# Mutating a nanobody against a HypC-family chaperone

The target was a HypC/HybG/HupF family hydrogenase formation chaperone from Pseudomonadota.

Target sequence: MCIGVPMRVLEHGEVMALCEGRGEFKRINMLLVGDCPPGSWVMTFLGAARNVLSEEDAAEINRALDELESILRGEAVFEGRLPDFTGSG

Starting nanobody sequence: QVQLQESGGGLVQAGGSLRLSCTYSGQISRYTVFGWFRQAPGKERETVATILASIGRAQYADAVKGRFTISRDNAKDTVYLEMNSLKPEDTAVYYCASGIVTTGPVEYDNWGQGTQVTVSS

Predicted starting complex, target first:
């Protein structure tokens, strides 16, 4: 399953940027999106940025990822209308 | 190779504060990450806080946000974990570690021996 992960740019080199997201620090290849100022959000897959995200889109995707992680740990999202990925419905 | 040594652990009452120190030696790069980890009896080791050596950006486990602060003093080659509002659940052996940022997960290759923190109720 190839799901993109939002990462926030902390420091940009020539090709690689130092980024954070989901409790991790990673170096991300920025060739496809070009230079991004610190604070920019990018959608990443396999160590590369695929596109720039707005703060709103990054927050929404991160929220969805948080809910998915809850489900995988066996925690139900009590307030949410999150789909049940275990096939219950 | 980076060598790490923790100090500052001990017994403290709930609600109290404690500062752990991790002295390191060896060469660090702009991609070095330091982290504090903890392991309580019968539990898996978990990340507490991490800090990028280059820019001082920190990340925290949800359980310690707002109570713990990781920082680094370059002049003393020391990473600190300032722990406030301590709870009995914080009782564990605390480890300092270092690793390098890559395109994947950080792998922490260098570990200290650990320091015991005990929080009494």
């Amino acid at each position: 399953m190839c799901i993109g992960v939002p990462m926030r740019v902390l420091e940009h080199g020539e090709v690689m940027a130092l980024c954070e997201g989901r409790g991790e620090f990673k170096r991300i290849n920025m060739l496809l999106v070009g230079d991004c100022p610190p604070g920019s959000w990018v959608m990443t897959f396999l160590g590369a940025a695929r596109n720039v995200l707005s703060e709103e889109d990054a927050a929404e995707i991160n929220r969805a990822l948080d809910e998915l992680e809850s489900i995988l740990r066996g925690e139900a999202v009590f307030e949410g209308r999150l789909p049940d990925f275990t096939g219950s419905g | 190779q980076v060598q790490l040594q923790e100090s500052g652990g001990g017994l403290v009452q709930a609600g109290g504060s404690l500062r752990l120190s991790c002295t390191y030696s060896g060469q660090i790069s702009r991609y070095t990450v330091f982290g504090w980890f903890r392991q309580a009896p019968g539990k898996e080791r978990e990340t507490v806080a991490t800090i990028l050596a280059s820019i001082g950006r920190a990340q925290y486990a949800d359980a310690v946000k707002g109570r713990f602060t990781i920082s680094r003093d370059n002049a003393k080659d020391t990473v600190y974990l300032e722990m406030n509002s301590l709870k009995p659940e914080d009782t564990a052996v605390y480890y300092c570690a270092s690793g390098i940022v890559t395109t994947g997960p950080v792998e922490y290759d260098n570990w200290g021996q650990g320091t015991q923190v005990t929080v009494s109720s």

The site lay mostly on target strands, comprising Arg8, Leu10, Glu11, Met16, Leu18, Glu20 and Glu24 through Arg27, with Gly23 and Gly47 in loops. Leu10, Leu18 and Phe25 offered a hydrophobic surface among charged side chains. Residues are numbered sequentially along each chain, without an antibody numbering scheme.

All structures and mutation effects described here were computed, and none was measured. The starting nanobody served as the first lead.

## Trial 1: Leu52 to Arg and Thr102 to Pro

Nanobody Leu52, in CDR2, packed against target Leu18 and Phe25, while Thr102 in CDR3 made a backbone-to-backbone hydrogen bond with target Arg27. The double mutant was expected to be a much weaker binder than the starting design.

No reliable binding position emerged. Arginine would bring charge onto a hydrophobic patch, and proline lacks the amide hydrogen often needed for backbone pairing. Either could have been responsible.

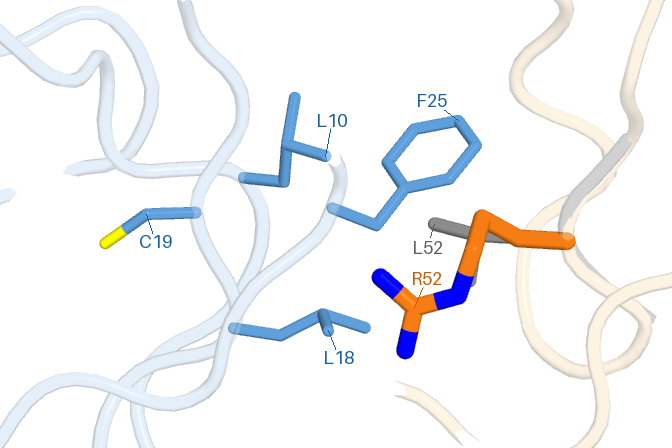
Leu52 to Arg, overlaid on the earlier pose near target Leu10, Leu18 and Phe25, with the old side chain gray, the new one orange and target residues blue. Dashes in these pictures mark polar contacts in a single prediction; only those that persist from model to model count as bonds in the text.

## Trial 2: Gln59 to His

Gln59 in CDR2 hydrogen-bonded to target Glu20 and the backbone of Glu24, and rested against Gly23 and Phe25. The calculation favored histidine, and this variant became the current lead.

His59 kept the bond to Glu20, made its backbone bond to Gly23 instead, and packed against Gly23, Glu24 and Phe25. A flat, polar ring probably suited this spot because it could hydrogen-bond while lying against the target loop.

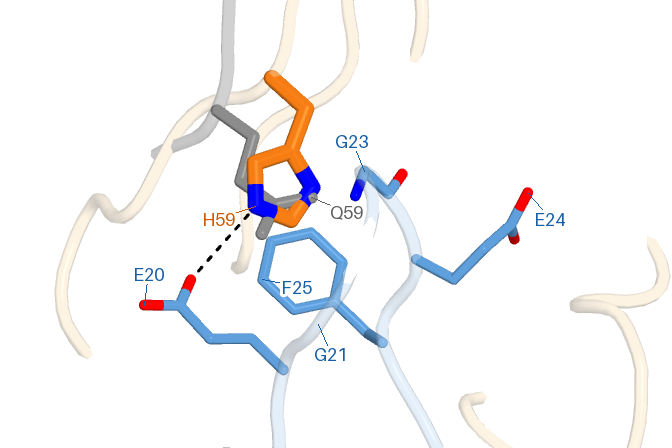
Gln59 to His, with target Glu20, Gly23, Glu24 and Phe25.

## Trial 3: Arg57 to Val and His59 to Gln

Arg57 in CDR2 formed a salt bridge with target Glu20 and touched Phe25, though it also sat near the like-charged target Arg8. His59 bonded to Glu20 and Gly23. Replacing both was strongly disfavored by the calculation.

The variant could not be placed on the target with confidence. Valine is too short and nonpolar to replace the salt bridge, and the return to glutamine undid the previous gain, so both mutations may have loosened the hold around Glu20.

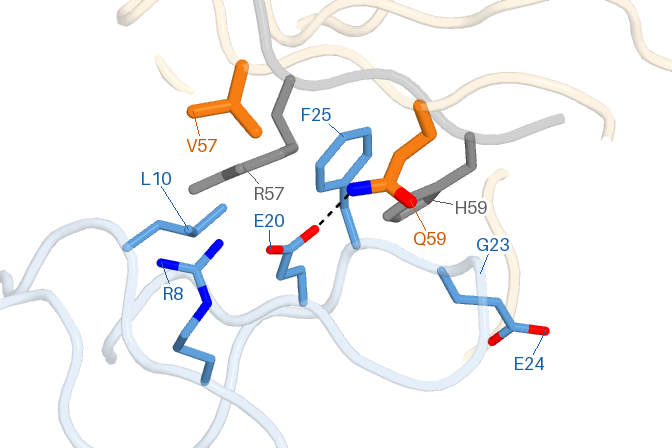
His59 to Gln and Arg57 to Val, with target Arg8, Glu20, Gly23 and Phe25.

## Trial 4: Val101 to Glu

Val101 in CDR3 nestled against target Leu18, Phe25, Lys26 and Arg27. With glutamate there, the nanobody was expected to bind far more weakly than the current lead.

Its position on the target became uncertain. Despite the two basic neighbors, this spot apparently needed nonpolar packing, and burying a carboxylate beside Leu18 and Phe25 likely cost more than any charge attraction returned.

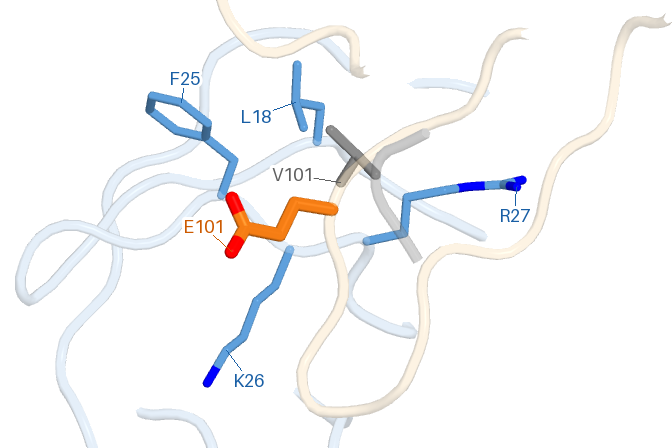
Val101 to Glu, with target Leu18, Phe25, Lys26 and Arg27.

## Trial 5: Tyr31 to Arg and Gly104 to Ser

Tyr31 in CDR1 lay against target Arg27, and Gly104 in CDR3 only grazed target Phe25 and Lys26. The calculation disfavored this pair by a wide margin.

It gave no dependable complex. Swapping an aromatic ring for a positive charge beside Arg27 could have turned packing into repulsion, although an effect of serine on the CDR3 loop could not be excluded.

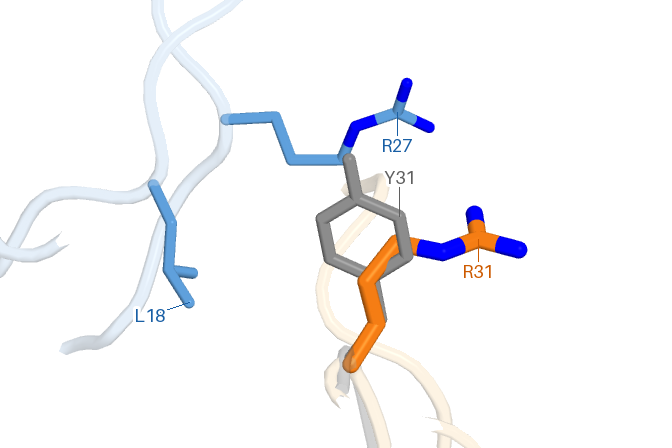
Tyr31 to Arg, overlaid on the earlier pose with target Leu18 and Arg27.

## Trial 6: Val33 to Met and His59 to Ser

Val33 in CDR1 and His59 both contacted target Phe25, with His59 also bonding to Glu20 and Gly23. A much weaker binder was expected from these mutations.

No trustworthy binding arrangement was found. Methionine may have crowded Phe25, while serine was probably too short to reproduce the histidine's contacts.

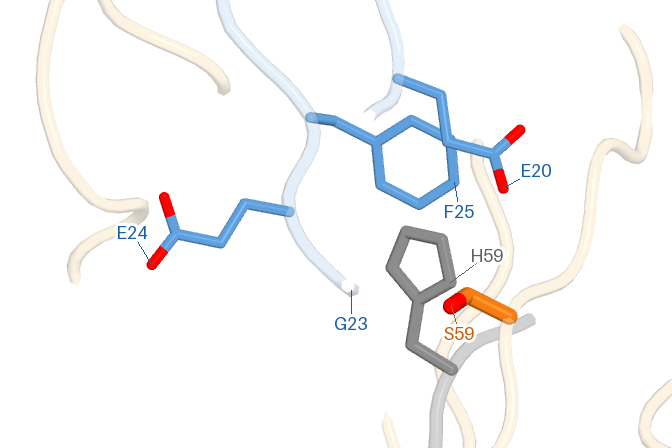
His59 to Ser, with target Glu20, Gly23, Glu24 and Phe25.

## Trial 7: Ile55 to Leu and Gly104 to Lys

Ile55 in CDR2 packed against target Leu10, and Gly104 lay at the fringe of target Phe25 and Lys26. This combination was expected to be a stronger binder, and it became the current lead with His59 retained.

Leu55 still met Leu10, and Lys104 made as little contact as the glycine had. The gains appeared elsewhere: nanobody His59 packed against target Glu20, Pro105 against target Lys26, and Val106 made a backbone hydrogen bond to target Glu24. Leucine may have improved the seating of CDR2, or lysine may have reshaped CDR3, but neither was tested alone.

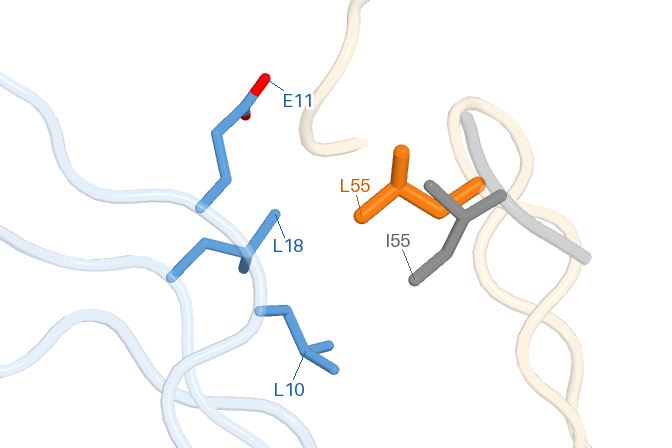
Ile55 to Leu, with target Leu10, Glu11 and Leu18.

## Trial 8: Arg57 to Tyr and Val106 to Leu

In the current lead, Arg57 paired with target Glu20 and lay across Leu10 and Phe25, while Val106 in CDR3 made the backbone bond to target Glu24. The calculation disfavored the variant.

Tyr57 preserved the packing and removed the positive charge near target Arg8, but gave up the salt bridge. Leu106 only brushed Glu24, and nanobody Pro105 lost contact with target Lys26. Relief of the repulsion apparently did not offset these combined losses.

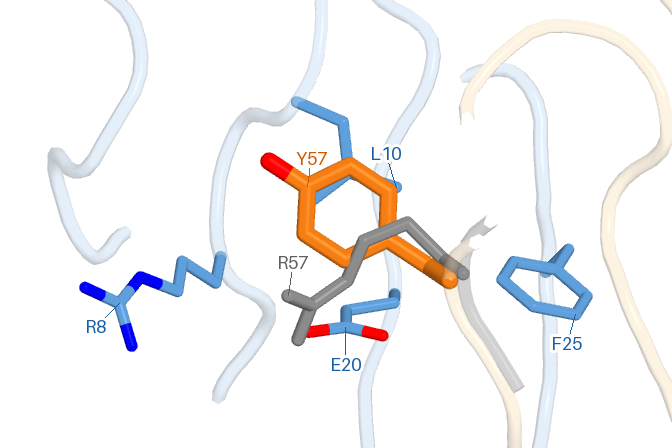
Arg57 to Tyr, with target Arg8, Leu10, Glu20 and Phe25.

## Trial 9: Arg30 to Ser and Ile51 to Phe

Arg30 in CDR1 had only glancing contact with target Glu11 and Leu18, as did Ile51 in CDR2 with target Phe25. The mutant was expected to be a far weaker binder than the current lead.

Neither new residue touched the target consistently, the nanobody shifted, and its Val106 lost the bond to target Glu24. The faint original contacts did not explain so large an effect. One possibility was that the bulky phenylalanine disturbed the support for CDR2.

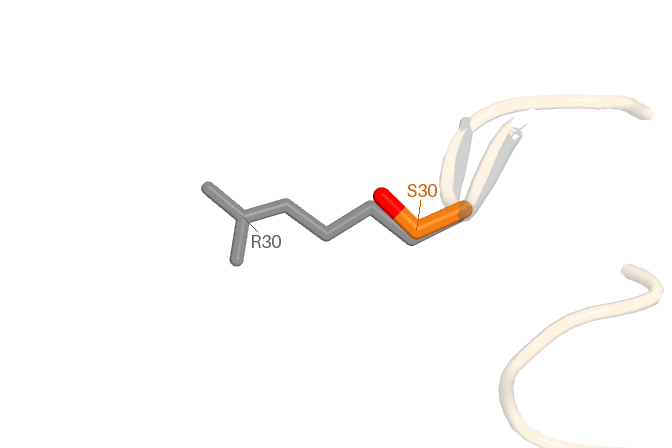
Arg30 to Ser, with the old binder overlaid on the new pose and no target residue near enough to draw.

## Trial 10: Tyr31 to Ser and Val106 to Ile

Tyr31 covered target Arg27, and the Val106 backbone bonded to target Glu24. Changing them together was heavily disfavored by the calculation.

The nanobody settled in a different position, where Ser31 hydrogen-bonded to Arg27 and Ile106 packed against target Phe25. These new contacts seemed a poor exchange for the aromatic packing and backbone bond they replaced.

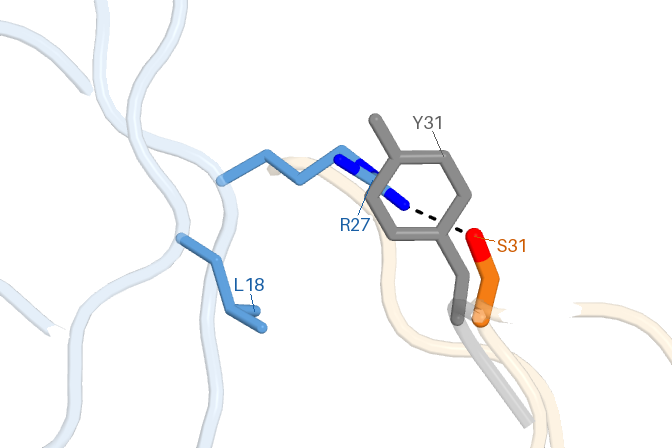
Tyr31 to Ser, with target Leu18 and Arg27.

## Trial 11: Leu55 to Phe

Leu55 made an aliphatic contact with target Leu10. Phenylalanine was expected to give a weaker binder, so the current lead stood.

Phe55 packed against target Glu11 and Leu18 instead of Leu10. Since both isoleucine and leucine had reached Leu10, the larger, rigid ring probably did not fit the same space.

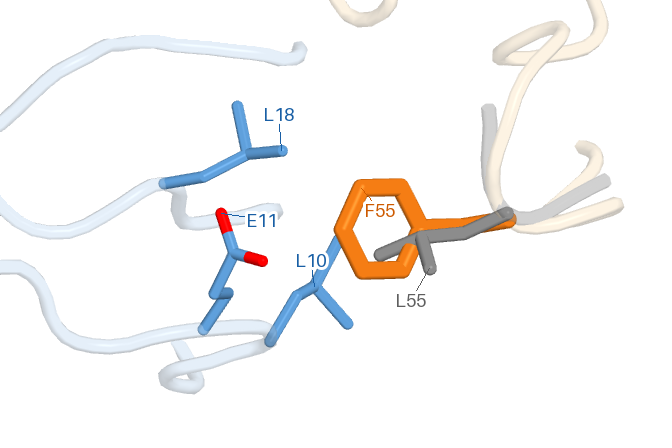
Leu55 to Phe, with target Leu10, Glu11 and Leu18.

## Trial 12: His59 to Gln

His59 hydrogen-bonded to target Glu20 and the Gly23 backbone, and packed against both as well as Glu24 and Phe25. Restoring the original glutamine on its own was strongly disfavored by the calculation.

Gln59 kept both hydrogen bonds, but it no longer packed against Glu20 or Glu24, and the nanobody moved. Together with trial 2, this suggested that histidine's advantage lay in the fit of its ring, since hydrogen bonding alone was insufficient.

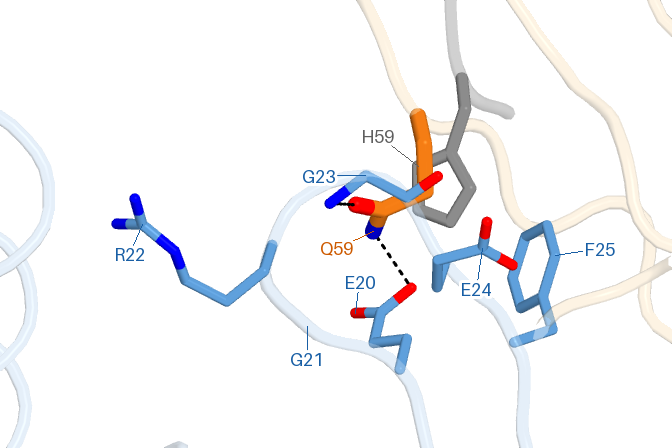
His59 to Gln, with target Glu20, Gly23, Glu24 and Phe25.

## Trial 13: Leu52 to Phe and Thr103 to Trp

Leu52 sat on target Leu18 and Phe25, and Thr103 in CDR3 leaned on target Arg27. Expected binding was much weaker with the two aromatic replacements.

The calculation found no convincing placement. Phenylalanine kept position 52 hydrophobic, so excess bulk at one or both positions was a plausible cause.

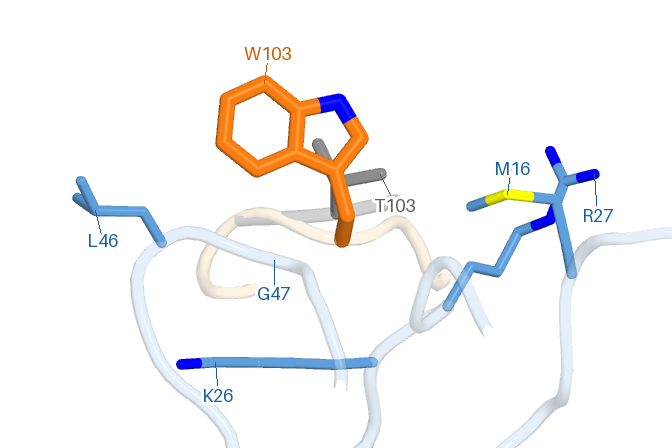
Thr103 to Trp, overlaid on the earlier pose with target Met16, Lys26, Arg27 and Gly47.

## Trial 14: Thr102 to Tyr and Pro105 to Trp

Thr102 paired its backbone with that of target Arg27, while Pro105 touched target Lys26. Relative to the current lead, this variant was expected to be a far weaker binder.

No well-defined complex resulted. Two large rings, along with the loss of proline's rigidity, may have kept CDR3 from lying along the target strand.

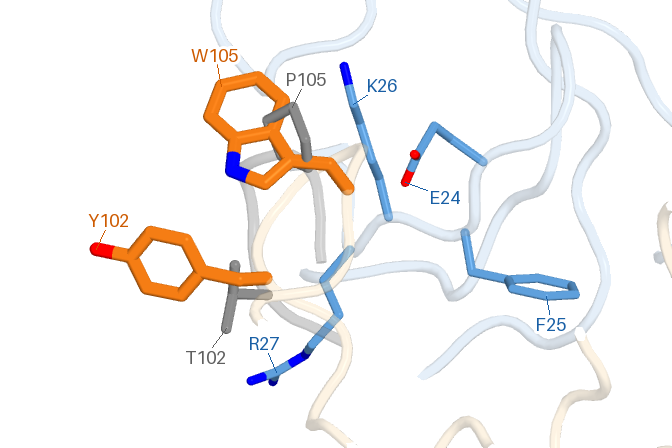
Pro105 to Trp and Thr102 to Tyr, overlaid on the earlier pose with target Glu24, Phe25, Lys26 and Arg27.

## Trial 15: Tyr31 to Pro

The ring of Tyr31 rested against target Arg27. The calculation strongly disfavored proline in its place.

The binding position was left unresolved. Proline removed the aromatic face and may also have distorted CDR1. Arginine and serine, each tried with another mutation, had also lacked that face, which fitted a preference for an aromatic residue here.

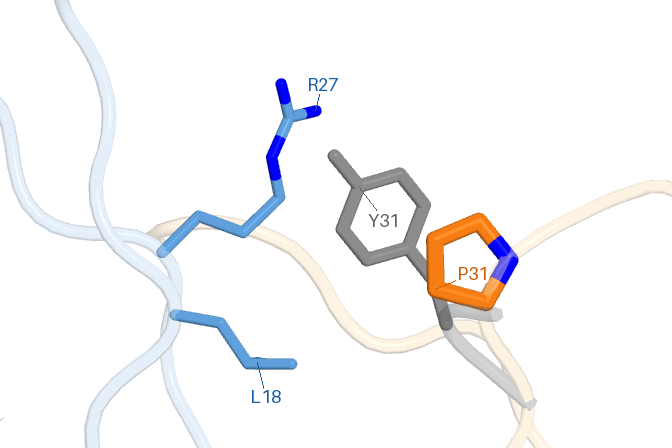
Tyr31 to Pro, overlaid on the earlier pose with target Leu18 and Arg27.

## Trial 16: Leu55 to Phe and Thr102 to Tyr

Leu55 contacted target Leu10, and Thr102 made the backbone bond to target Arg27. The pair was expected to produce a much weaker binder.

The variant had no reliable placement. Phe55 alone had carried a smaller penalty and still contacted the target, so Tyr102 likely added the further damage, perhaps by disturbing the backbone pairing.

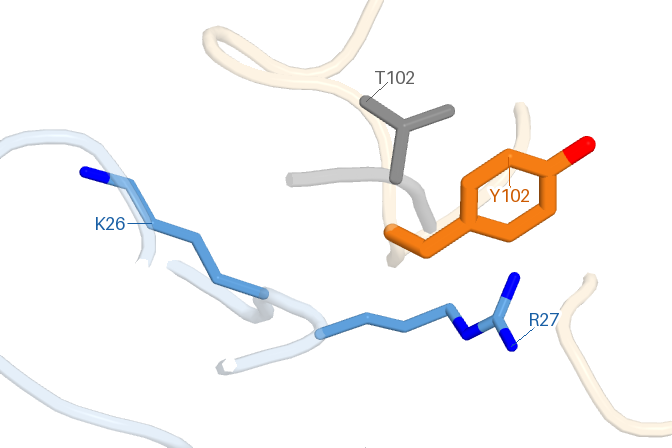
Thr102 to Tyr, overlaid on the earlier pose with target Lys26 and Arg27.

## The resulting design

The best design was the lead from trial 7, carrying Ile55 to Leu, Gln59 to His and Gly104 to Lys. It was expected to be a much stronger binder than the starting nanobody, although its predicted interface was only moderately confident.

Final nanobody sequence: QVQLQESGGGLVQAGGSLRLSCTYSGQISRYTVFGWFRQAPGKERETVATILASLGRAHYADAVKGRFTISRDNAKDTVYLEMNSLKPEDTAVYYCASGIVTTKPVEYDNWGQGTQVTVSS

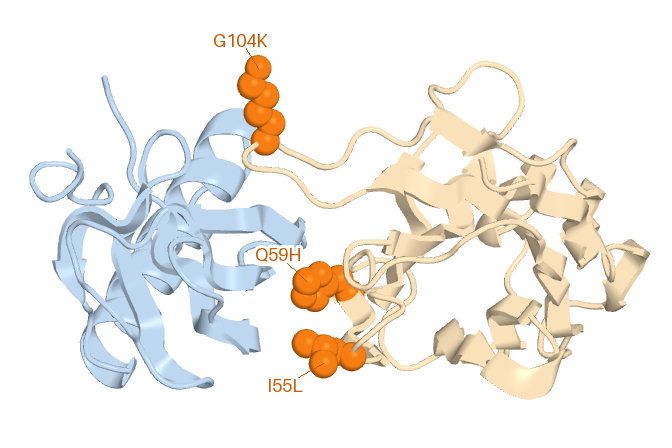
The whole final complex, with the target pale blue, the nanobody pale orange and side chains that differ from the start as orange spheres.

## What this target wants from a binder

The predictions favored modestly sized aliphatic side chains over target Leu10, Leu18 and Phe25, supplied by nanobody Val33, Leu52, Leu55 and Val101. Around target Glu20, they favored Arg57 for its salt bridge and His59 for its combination of hydrogen bonds and ring packing. Along target Glu24 through Arg27, the preferred design had an aromatic Tyr31, backbone bonds from Thr102 and Val106, and compact packing from Thr103 and Pro105. Lys104 belonged to a favored pair but contributed little direct contact.

The predictions disfavored charge on the hydrophobic patch, bulky aromatics in place of smaller CDR2 and CDR3 residues, and loss of the rings at positions 31 and 59. The evidence was clearest at nanobody positions 31, 55, 59 and 101, where single mutations were tried. The other preferences were inferred from contacts and paired mutations.